A binder for this site on dephospho-CoA kinase faced a mixed chemical problem: a surface crowded with both acidic and basic side chains, broken by a few nonpolar patches. Polar groups lose their water when buried, so each needs a suitable partner across the interface. The structures and binding effects described here were all computed, and none was measured.

Target sequence: MIIGITGKNAAGKGELAEHLKSKGFVYFSLSDALRDEATKQGLDHSRDVLIKLGTEIRGKFGNGILAVKINEKISKLQNKDIVVDSIRNPGEIEELRKNDGFILIGVHTDSKIRFERLLNRGRTGDSKTFEEFEEHEKKENNDEGSGQQLDKCMGLVDKIINSNGTIEEANDGLDLYLDSLENQ

Starting nanobody: QVQLQESGGGLVQPGGSLRLSCSASGSFFSNYSMGWYRQALGKQRELVANIASSGNPTYIDSVKGRFTISRDNAKNMVYLQMNSLKPEDTAVYFCNAEGSSDVYDEDYEEYWGQGTQVTVSS

Folding the sequences together gives this model.
């Protein structure tokens, strides 16, 4: 089984990915493909370097290029359950759907709850008001050149998991959905 | 929060070997990309080796065939086996952990250890 996870910042993606790993899923992040490429070019793995590199290779080779690289790694595995994290644009989804039975999970949490989670993490340089936060996210999700098209990705998911509540509730929701697929 | 602690540095003759260790605190270790960086006196910090959350290792060209990075997720440990050491390998070596979240998320995590000195001299 190959599961992709998408969703906005602080929606709960990491907790669901960790839950799947506890069930024996092999974890891949599209960000690991950036790190591999940075190493090949003799670049370090600082966030700014990785983001610049990601913009460059998506511009050269298409928005799905990171998913192409992860599919090459997946193709070398046999009979493994796989979770793919860091899916941020429709081109990446298109590439991952070349895997038979690929399932895309969208993690949804209300924007005000996500803002409160980010505030509690003490982020430097983050938006200081909810209104600033909403405006910043709106601009980012409309910038096709950046490769950040999360609203479009959420429109392409096979299932939305709501994570407004507890981690356990979201994990239970995912487990129930996956069990329903196995019984078909 | 992740805290990183390096050990295993020291003085060694050219051609010798050292094994660096990095212990990590935290429940998300298996999701992090783990790396070793080094900083020689008067130089910028440079990547040496990285090991992805999947276990896939990568190396800069100057250490390929001499250094081996590995991880033990059950023990929250990362290792750098350094063989055939040369004077140019002399540096402070830093353990690094990156990214339980997406690199594009503003809360992307980066953690560094305090460093351990490796000195290669006759």
């Amino acid at each position: 089984m190959i599961i992709g996870i998408t969703g906005k910042n602080a929606a709960g993606k990491g907790e669901l990915a960790e839950h799947l790993k506890s069930k024996g899923f092999v974890y891949f992040s599209l960000s690991d493909a950036l790190r591999d490429e940075a190493t090949k070019q003799g670049l370090d793995h600082s966030r700014d370097v990785l983001i610049k590199l990601g913009t460059e290779i998506r511009g050269k080779f298409g928005n799905g290029i990171l998913a192409v690289k992860i599919n090459e790694k997946i193709s070398k595995l046999q009979n493994k359950d796989i979770v793919v994290d860091s899916i941020r644009n429709p081109g990446e989804i298109e590439e991952l759907r070349k895997n038979d039975g690929f399932i895309l999970i969208g993690v949804h949490t209300d924007s005000k709850i996500r803002f409160e989670r980010l505030l509690n993490r003490g982020r430097t340089g983050d938006s200081k008001t909810f209104e600033e936060f909403e405006e910043h996210e709106k601009k980012e999700n409309n910038d096709e050149g950046s490769g950040q098209q999360l609203d479009k990705c959420m429109g392409l998911v096979d299932k939305i998991i709501n994570s407004n509540g507890t981690i356990e509730e979201a994990n239970d929701g995912l487990d129930l959905y996956l069990d329903s697929l196995e019984n078909q | 929060q992740v805290q990183l602690q390096e050990s295993g540095g020291g003085l060694v003759q050219p051609g010798g070997s050292l094994r660096l260790s990095c212990s990590a605190s935290g429940s998300f270790f298996s999701n992090y990309s783990m790396g070793w960086y080094r900083q020689a006196l008067g130089k910028q910090r440079e990547l040496v080796a990285n090991i992805a959350s999947s276990g896939n290792p990568t190396y800069i060209d100057s250490v390929k065939g001499r250094f081996t990075i590995s991880r033990d997720n059950a023990k929250n440990m990362v290792y750098l086996q350094m063989n055939s050491l040369k004077p140019e390998d002399t540096a402070v070596y830093f353990c690094n952990a990156e990214g339980s979240s997406d690199v594009y998320d503003e809360d992307y995590e980066e953690y560094w250890g305090q460093g351990t000195q490796v000195t290669v001299s006759s």

Residues are numbered sequentially along each chain, without an antibody numbering scheme. Each trial made replacements in the running best nanobody, and these were kept only if the result came out ahead.

Trial 1 combined F28S in CDR1 with E98Q and Y108F in CDR3. The binder's Phe28 had rested on target Glu18, Glu98 had formed a salt bridge with target Arg35, and Tyr108 had hydrogen-bonded to that arginine while lying against target Arg47. Predicted affinity rose, and all three were kept. Ser28 had no lasting contact, while Gln98 hydrogen-bonded to Arg35 and the backbone of target His45. Phe108 stayed on Arg47 and added a backbone hydrogen bond to target Arg123. Glutamine's amide, both donor and acceptor, may have suited its two partners, though no replacement was tested alone.

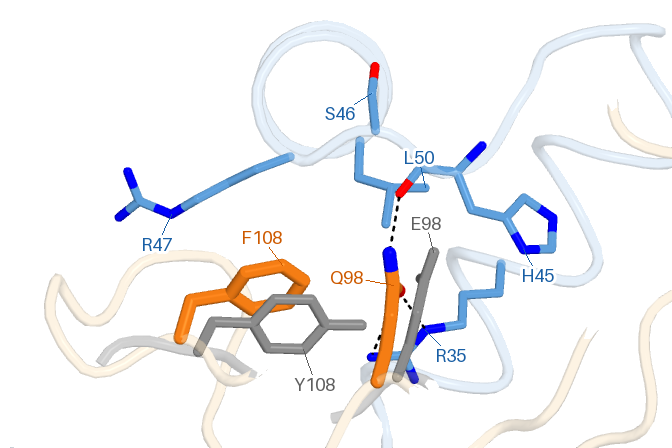
E98Q and Y108F near target Arg35, His45 and Arg47, with old side chains gray, new ones orange and target residues blue. These views use one predicted model apiece and draw its polar contacts as dashes; some don't hold up in repeat predictions, and the text doesn't count them.

Trial 2 made S100F and Y104H in CDR3. Ser100 had touched target Tyr27, while Tyr104 had lain against target Ile51, Arg88 and Gln148 and hydrogen-bonded to Arg58. The design came out far behind in the prediction. Phe100 reached target Gly14, but His104 kept only Ile51 and Gln148. The shorter ring probably could not span the tyrosine's site, although the bulk of Phe100 may also have mattered.

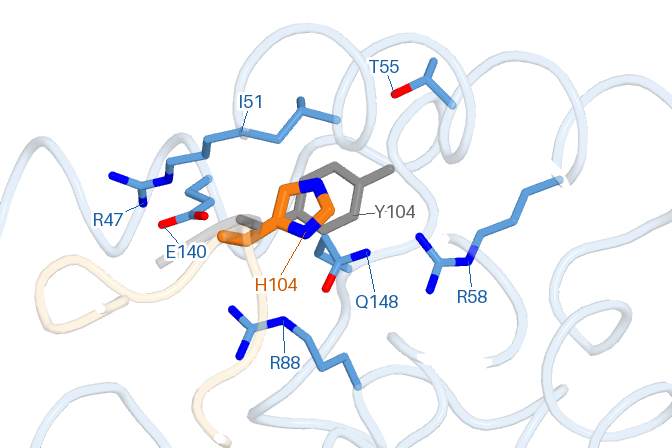
Y104H near target Ile51, Arg58, Arg88 and Gln148.

Trial 3 joined A52F in CDR2 to Y104D and F108H. Ala52 had sat against target Asp32, Tyr104 between Ile51 and the nearby arginines, and Phe108 on Arg47. By the model, this variant was far less likely to bind. It could not be placed reliably on the target, so no contacts explained the loss. Crowding at 52 and lost aromatic surface in CDR3 were both plausible causes.

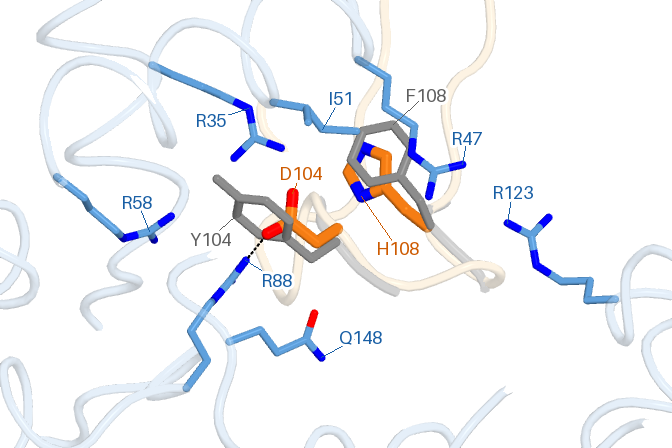
Y104D and F108H near target Arg47, Ile51, Arg58 and Arg88.

Trial 4 introduced S100T, Y104M and D105S. Besides the contacts of Ser100 and Tyr104 described above, this put in play Asp105's salt bridges with target Lys13 and Arg88. The set was predicted to be tolerated, with no net gain. Met104 stayed on Ile51, Ser105 lost the salt bridges, and the backbone of Thr100 hydrogen-bonded to target Ser31 and Ser86. Those new bonds may have offset the losses.

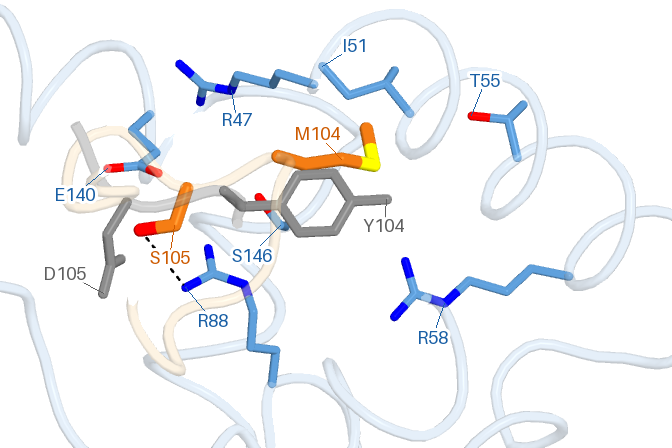
Y104M and D105S near target Arg47, Ile51 and Arg88.

In trial 5, N50L and S53H changed CDR2, where Asn50 had touched target His45 and Ser53 had met Tyr27 and hydrogen-bonded to Asp32. Predicted affinity fell sharply, and no dependable binding arrangement emerged. Losing the small hydroxyl or the amide could have been responsible, but there were no contacts to inspect.

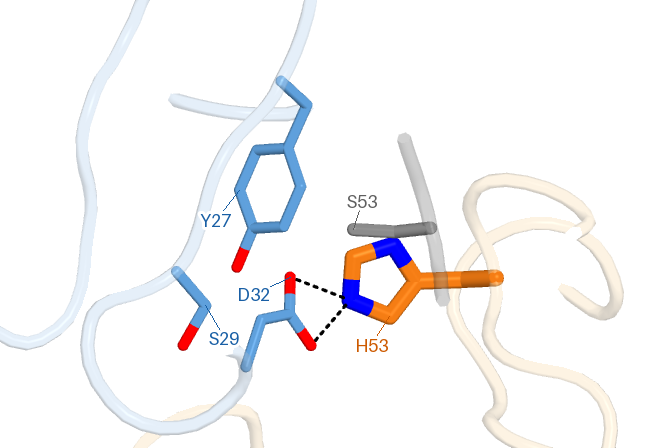
S53H near target Tyr27, Ser29 and Asp32.

Trial 6 paired N56E in CDR2 with S100G. Asn56 had hydrogen-bonded to target Asp36, and Ser100 had leaned on Tyr27. The design came out level in the prediction. Glu56 formed a salt bridge with target Lys73 but sat close to Asp36, so attraction and repulsion may have cancelled. Gly100 held Tyr27 through its backbone.

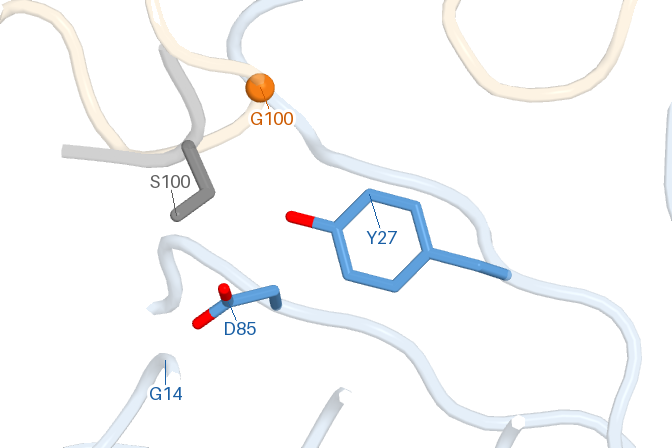
S100G near target Gly14, Tyr27 and Asp85.

Trial 7 made G99S, V103I and F108Y in CDR3. Gly99 had grazed target Arg35, Val103 had rested on Leu50, and Phe108 had contacted Arg47 and Arg123. Predicted affinity was essentially unchanged. The backbone of Ser99 bonded to Arg35 and Ile103 extended to target Ile51, while Tyr108 lacked the bond to Arg123. Small gains and losses apparently balanced.

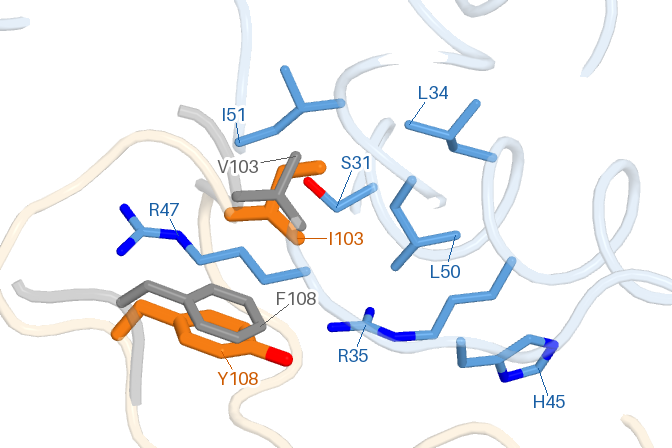
V103I and F108Y near target Arg35, Arg47, Leu50 and Ile51.

Trial 8 brought S54D and N56T to CDR2. Ser54 had only brushed target Tyr27, and Asn56 had bonded to Asp36. The pair was predicted to be advantageous and joined the running best. Asp54 lay on the target's Phe28 and formed a salt bridge with Lys73, to which Thr56 also hydrogen-bonded. Engaging that lysine from both positions probably outweighed the nearness of Asp54 to target Asp32.

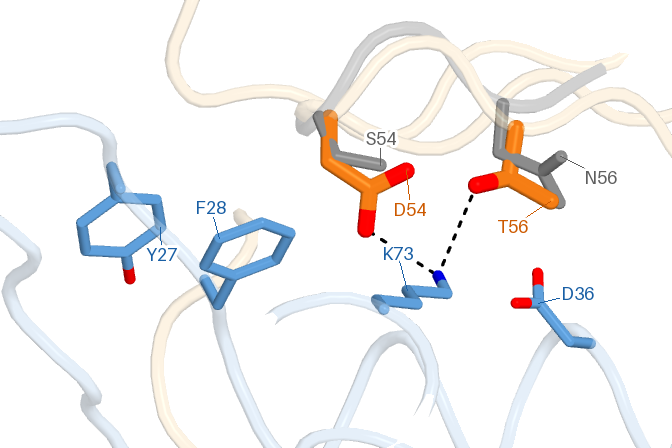
S54D and N56T near target Phe28, Asp36 and Lys73.

Trial 9 combined N31L in CDR1 with Y104R. Asn31 had hydrogen-bonded to target Glu18 and Lys21, and Tyr104 still occupied its site by Ile51, Arg58 and Arg88. The variant was expected to be a stronger binder, and both replacements were carried forward. Leu31 settled against target Gly14, Ala17, Glu18 and Tyr27. Arg104 hydrogen-bonded to target Gln148 and the backbone of Ser146 and Gly147. The added nonpolar contact and these bonds together seemed to outweigh placing a positive charge near Arg58.

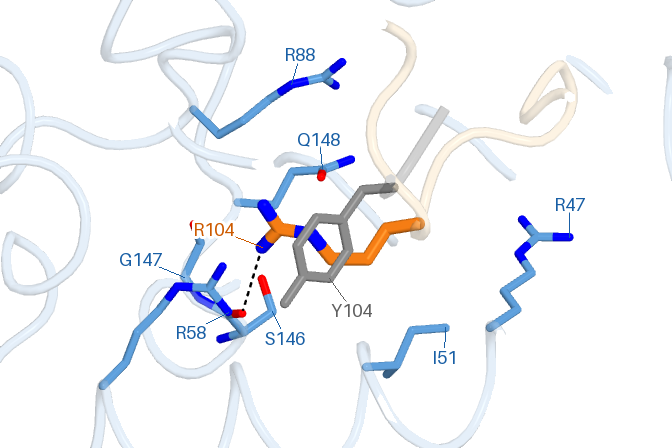
Y104R near target Arg58, Ser146, Gly147 and Gln148.

Trial 10 tested T56I and R104Y, where Thr56 had bonded to target Lys73 and Arg104 to the Ser146–Gln148 segment. It came out behind in the prediction. Ile56 touched Lys73 but had no hydroxyl to offer it, and Tyr104 returned to Ile51 and Arg58, giving up the arginine's hydrogen bonds. Either loss could have contributed.

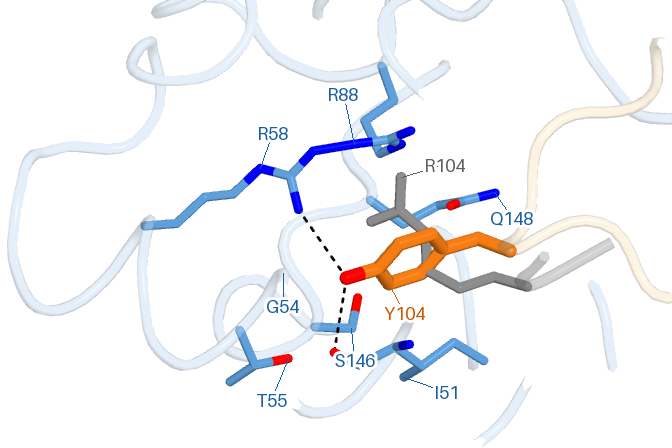
R104Y near target Ile51, Arg58, Ser146 and Gln148.

Trial 11 made R104G and F108Y, altering the residues that had held the target's Ser146–Gln148 segment and Arg47, respectively. The combination was predicted to be severely damaging. Gly104 hardly reached the target, while Tyr108 stayed on Arg47 without the bond to Arg123. Since F108Y had been part of a neutral set in trial 7, the missing side chain at 104 was the likelier cause.

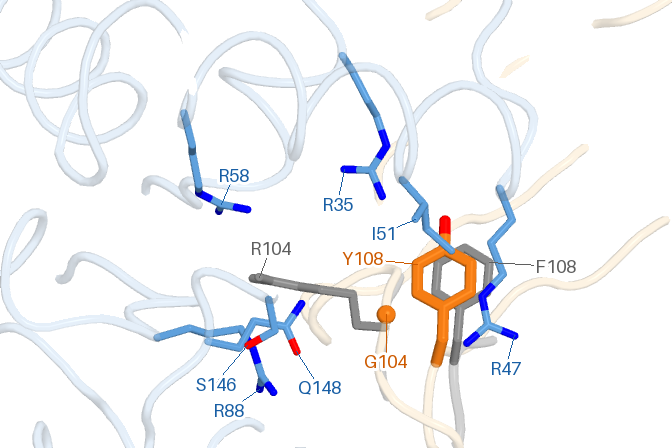
R104G and F108Y near target Arg47, Arg58, Ser146 and Gln148.

In trial 12, Y59Q in CDR2 accompanied F108L. Tyr59 had skimmed target Thr39, and Phe108 had lain on Arg47. A much weaker binder was expected. Gln59 remained peripheral, and Leu108 still touched Arg47, but its bond to Arg123 was gone, as was the backbone bond from the binder's Val103 to Arg47. A flat ring may have supported this loop against the arginine better than leucine did, though Tyr59 could also have had a structural role.

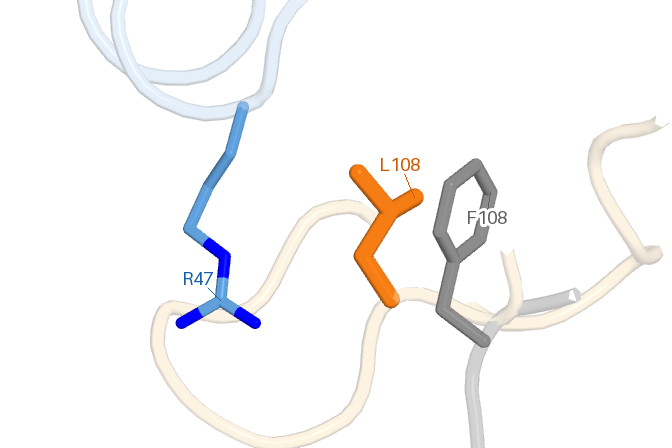
F108L beside target Arg47.

Trial 13 introduced S28T, Y59N and S100G. The binder's Ser28 and Tyr59 had been in marginal contact with target Glu18 and Thr39, and the backbone of Ser100 had bonded to Ser86. Predicted affinity fell. Thr28 stayed marginal, Asn59 and Gly100 had no persistent partners, and CDR2 lost contacts with target Asp32. S100G had been tolerated in trial 6, so suspicion fell partly on losing Tyr59 again, although its own contacts did not explain this.

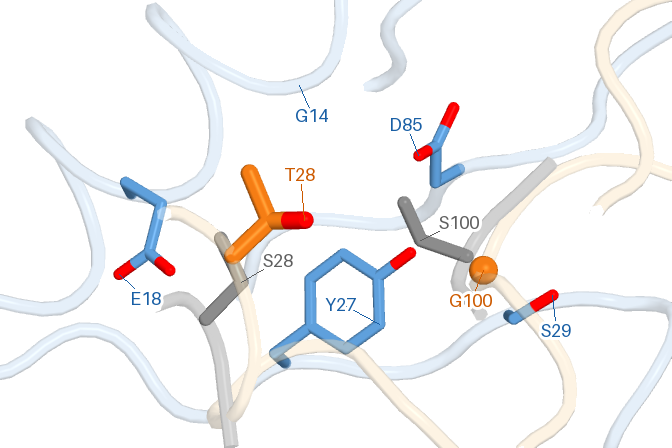
S100G and S28T near target Gly14, Glu18 and Tyr27.

Trial 14 paired D54Y with Y111D in CDR3. Asp54 had formed the salt bridge with target Lys73, and Tyr111 had just reached Arg123. The model rated this design less likely to bind. Tyr54 lay on target Val26, Phe28 and Leu77, and Asp111 paired with Arg123, but the nanobody shifted and its Ser53 lost contact with Tyr27. The new interactions apparently did not repay the displacement and the lost Lys73 bridge.

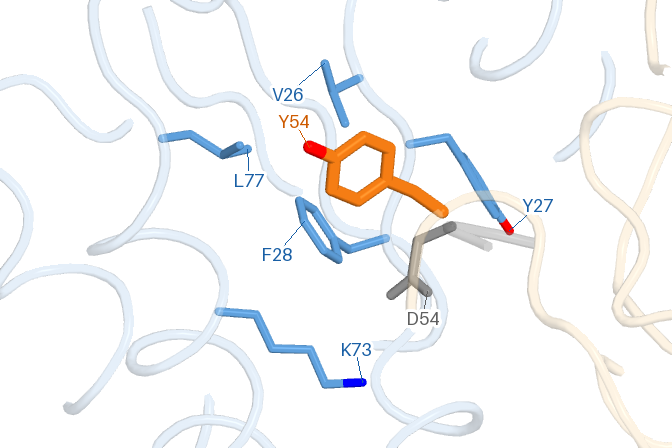
D54Y near target Val26, Phe28, Lys73 and Leu77.

Trial 15 made S28D and F108W. Ser28 had been at the fringe of target Glu18, and Phe108 had engaged Arg47 and Arg123. The pair was predicted to be tolerated and left the running best unchanged. Trp108 preserved both contacts, consistent with room for a larger ring. Asp28 lay near the like-charged Glu18 without an evident net penalty.

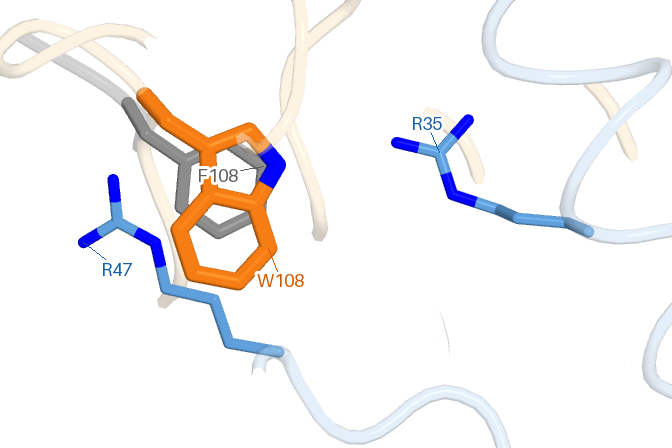
F108W near target Arg35 and Arg47.

Trial 16 combined L31W and N50T. Leu31 had covered target Gly14, Ala17, Glu18 and Tyr27, and Asn50 had touched His45. The design came out far behind in the prediction. Trp31 retained only Tyr27, suggesting it was too large for the leucine's niche. Thr50 still met His45, but both trials that replaced Asn50 fared badly, so it may have shared the blame.

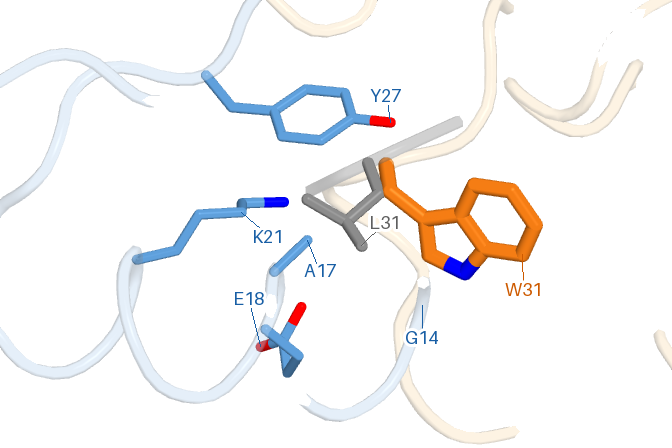
L31W near target Gly14, Ala17, Glu18 and Tyr27.

The best design overall came from trial 9 and carried F28S, N31L, S54D, N56T, E98Q, Y104R and Y108F. It came out far ahead of the starting nanobody in the prediction, with a confidently modelled interface.

Final sequence: QVQLQESGGGLVQPGGSLRLSCSASGSSFSLYSMGWYRQALGKQRELVANIASDGTPTYIDSVKGRFTISRDNAKNMVYLQMNSLKPEDTAVYFCNAQGSSDVRDEDFEEYWGQGTQVTVSS

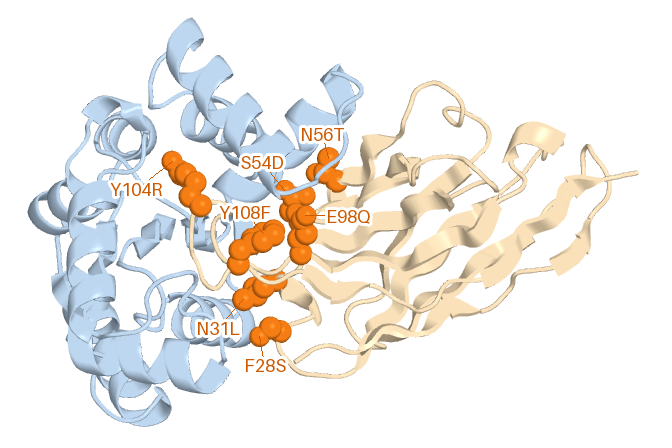
The whole final complex, with the target pale blue, the binder pale orange and side chains that differ from the start as orange spheres.

Because replacements always came in groups, the preferences for individual positions remained inferences. In CDR3, the predictions favored a long side chain at binder position 104, best of all arginine reaching target Ser146–Gln148, with tyrosine and methionine as workable options. They favored a large aromatic ring at 108 against target Arg47 and glutamine at 98 between target Arg35 and His45. The binder's Asp105 and Asp107 paired with target Arg88 and Arg121, although Asp105 could be replaced in one combination.

Elsewhere, the predictions favored a medium-sized nonpolar residue at 31 beside target Ala17 and Tyr27, and aspartate at 54 with threonine at 56 facing target Lys73. They also supported keeping the binder's Asn50 and Tyr59, and small residues at 52 and 53 next to target Asp32. The choices to avoid, each seen in a design predicted to be weaker, were short side chains at 104, leucine or histidine at 108, and bulky rings at 31, 52, 53, 54 or 100.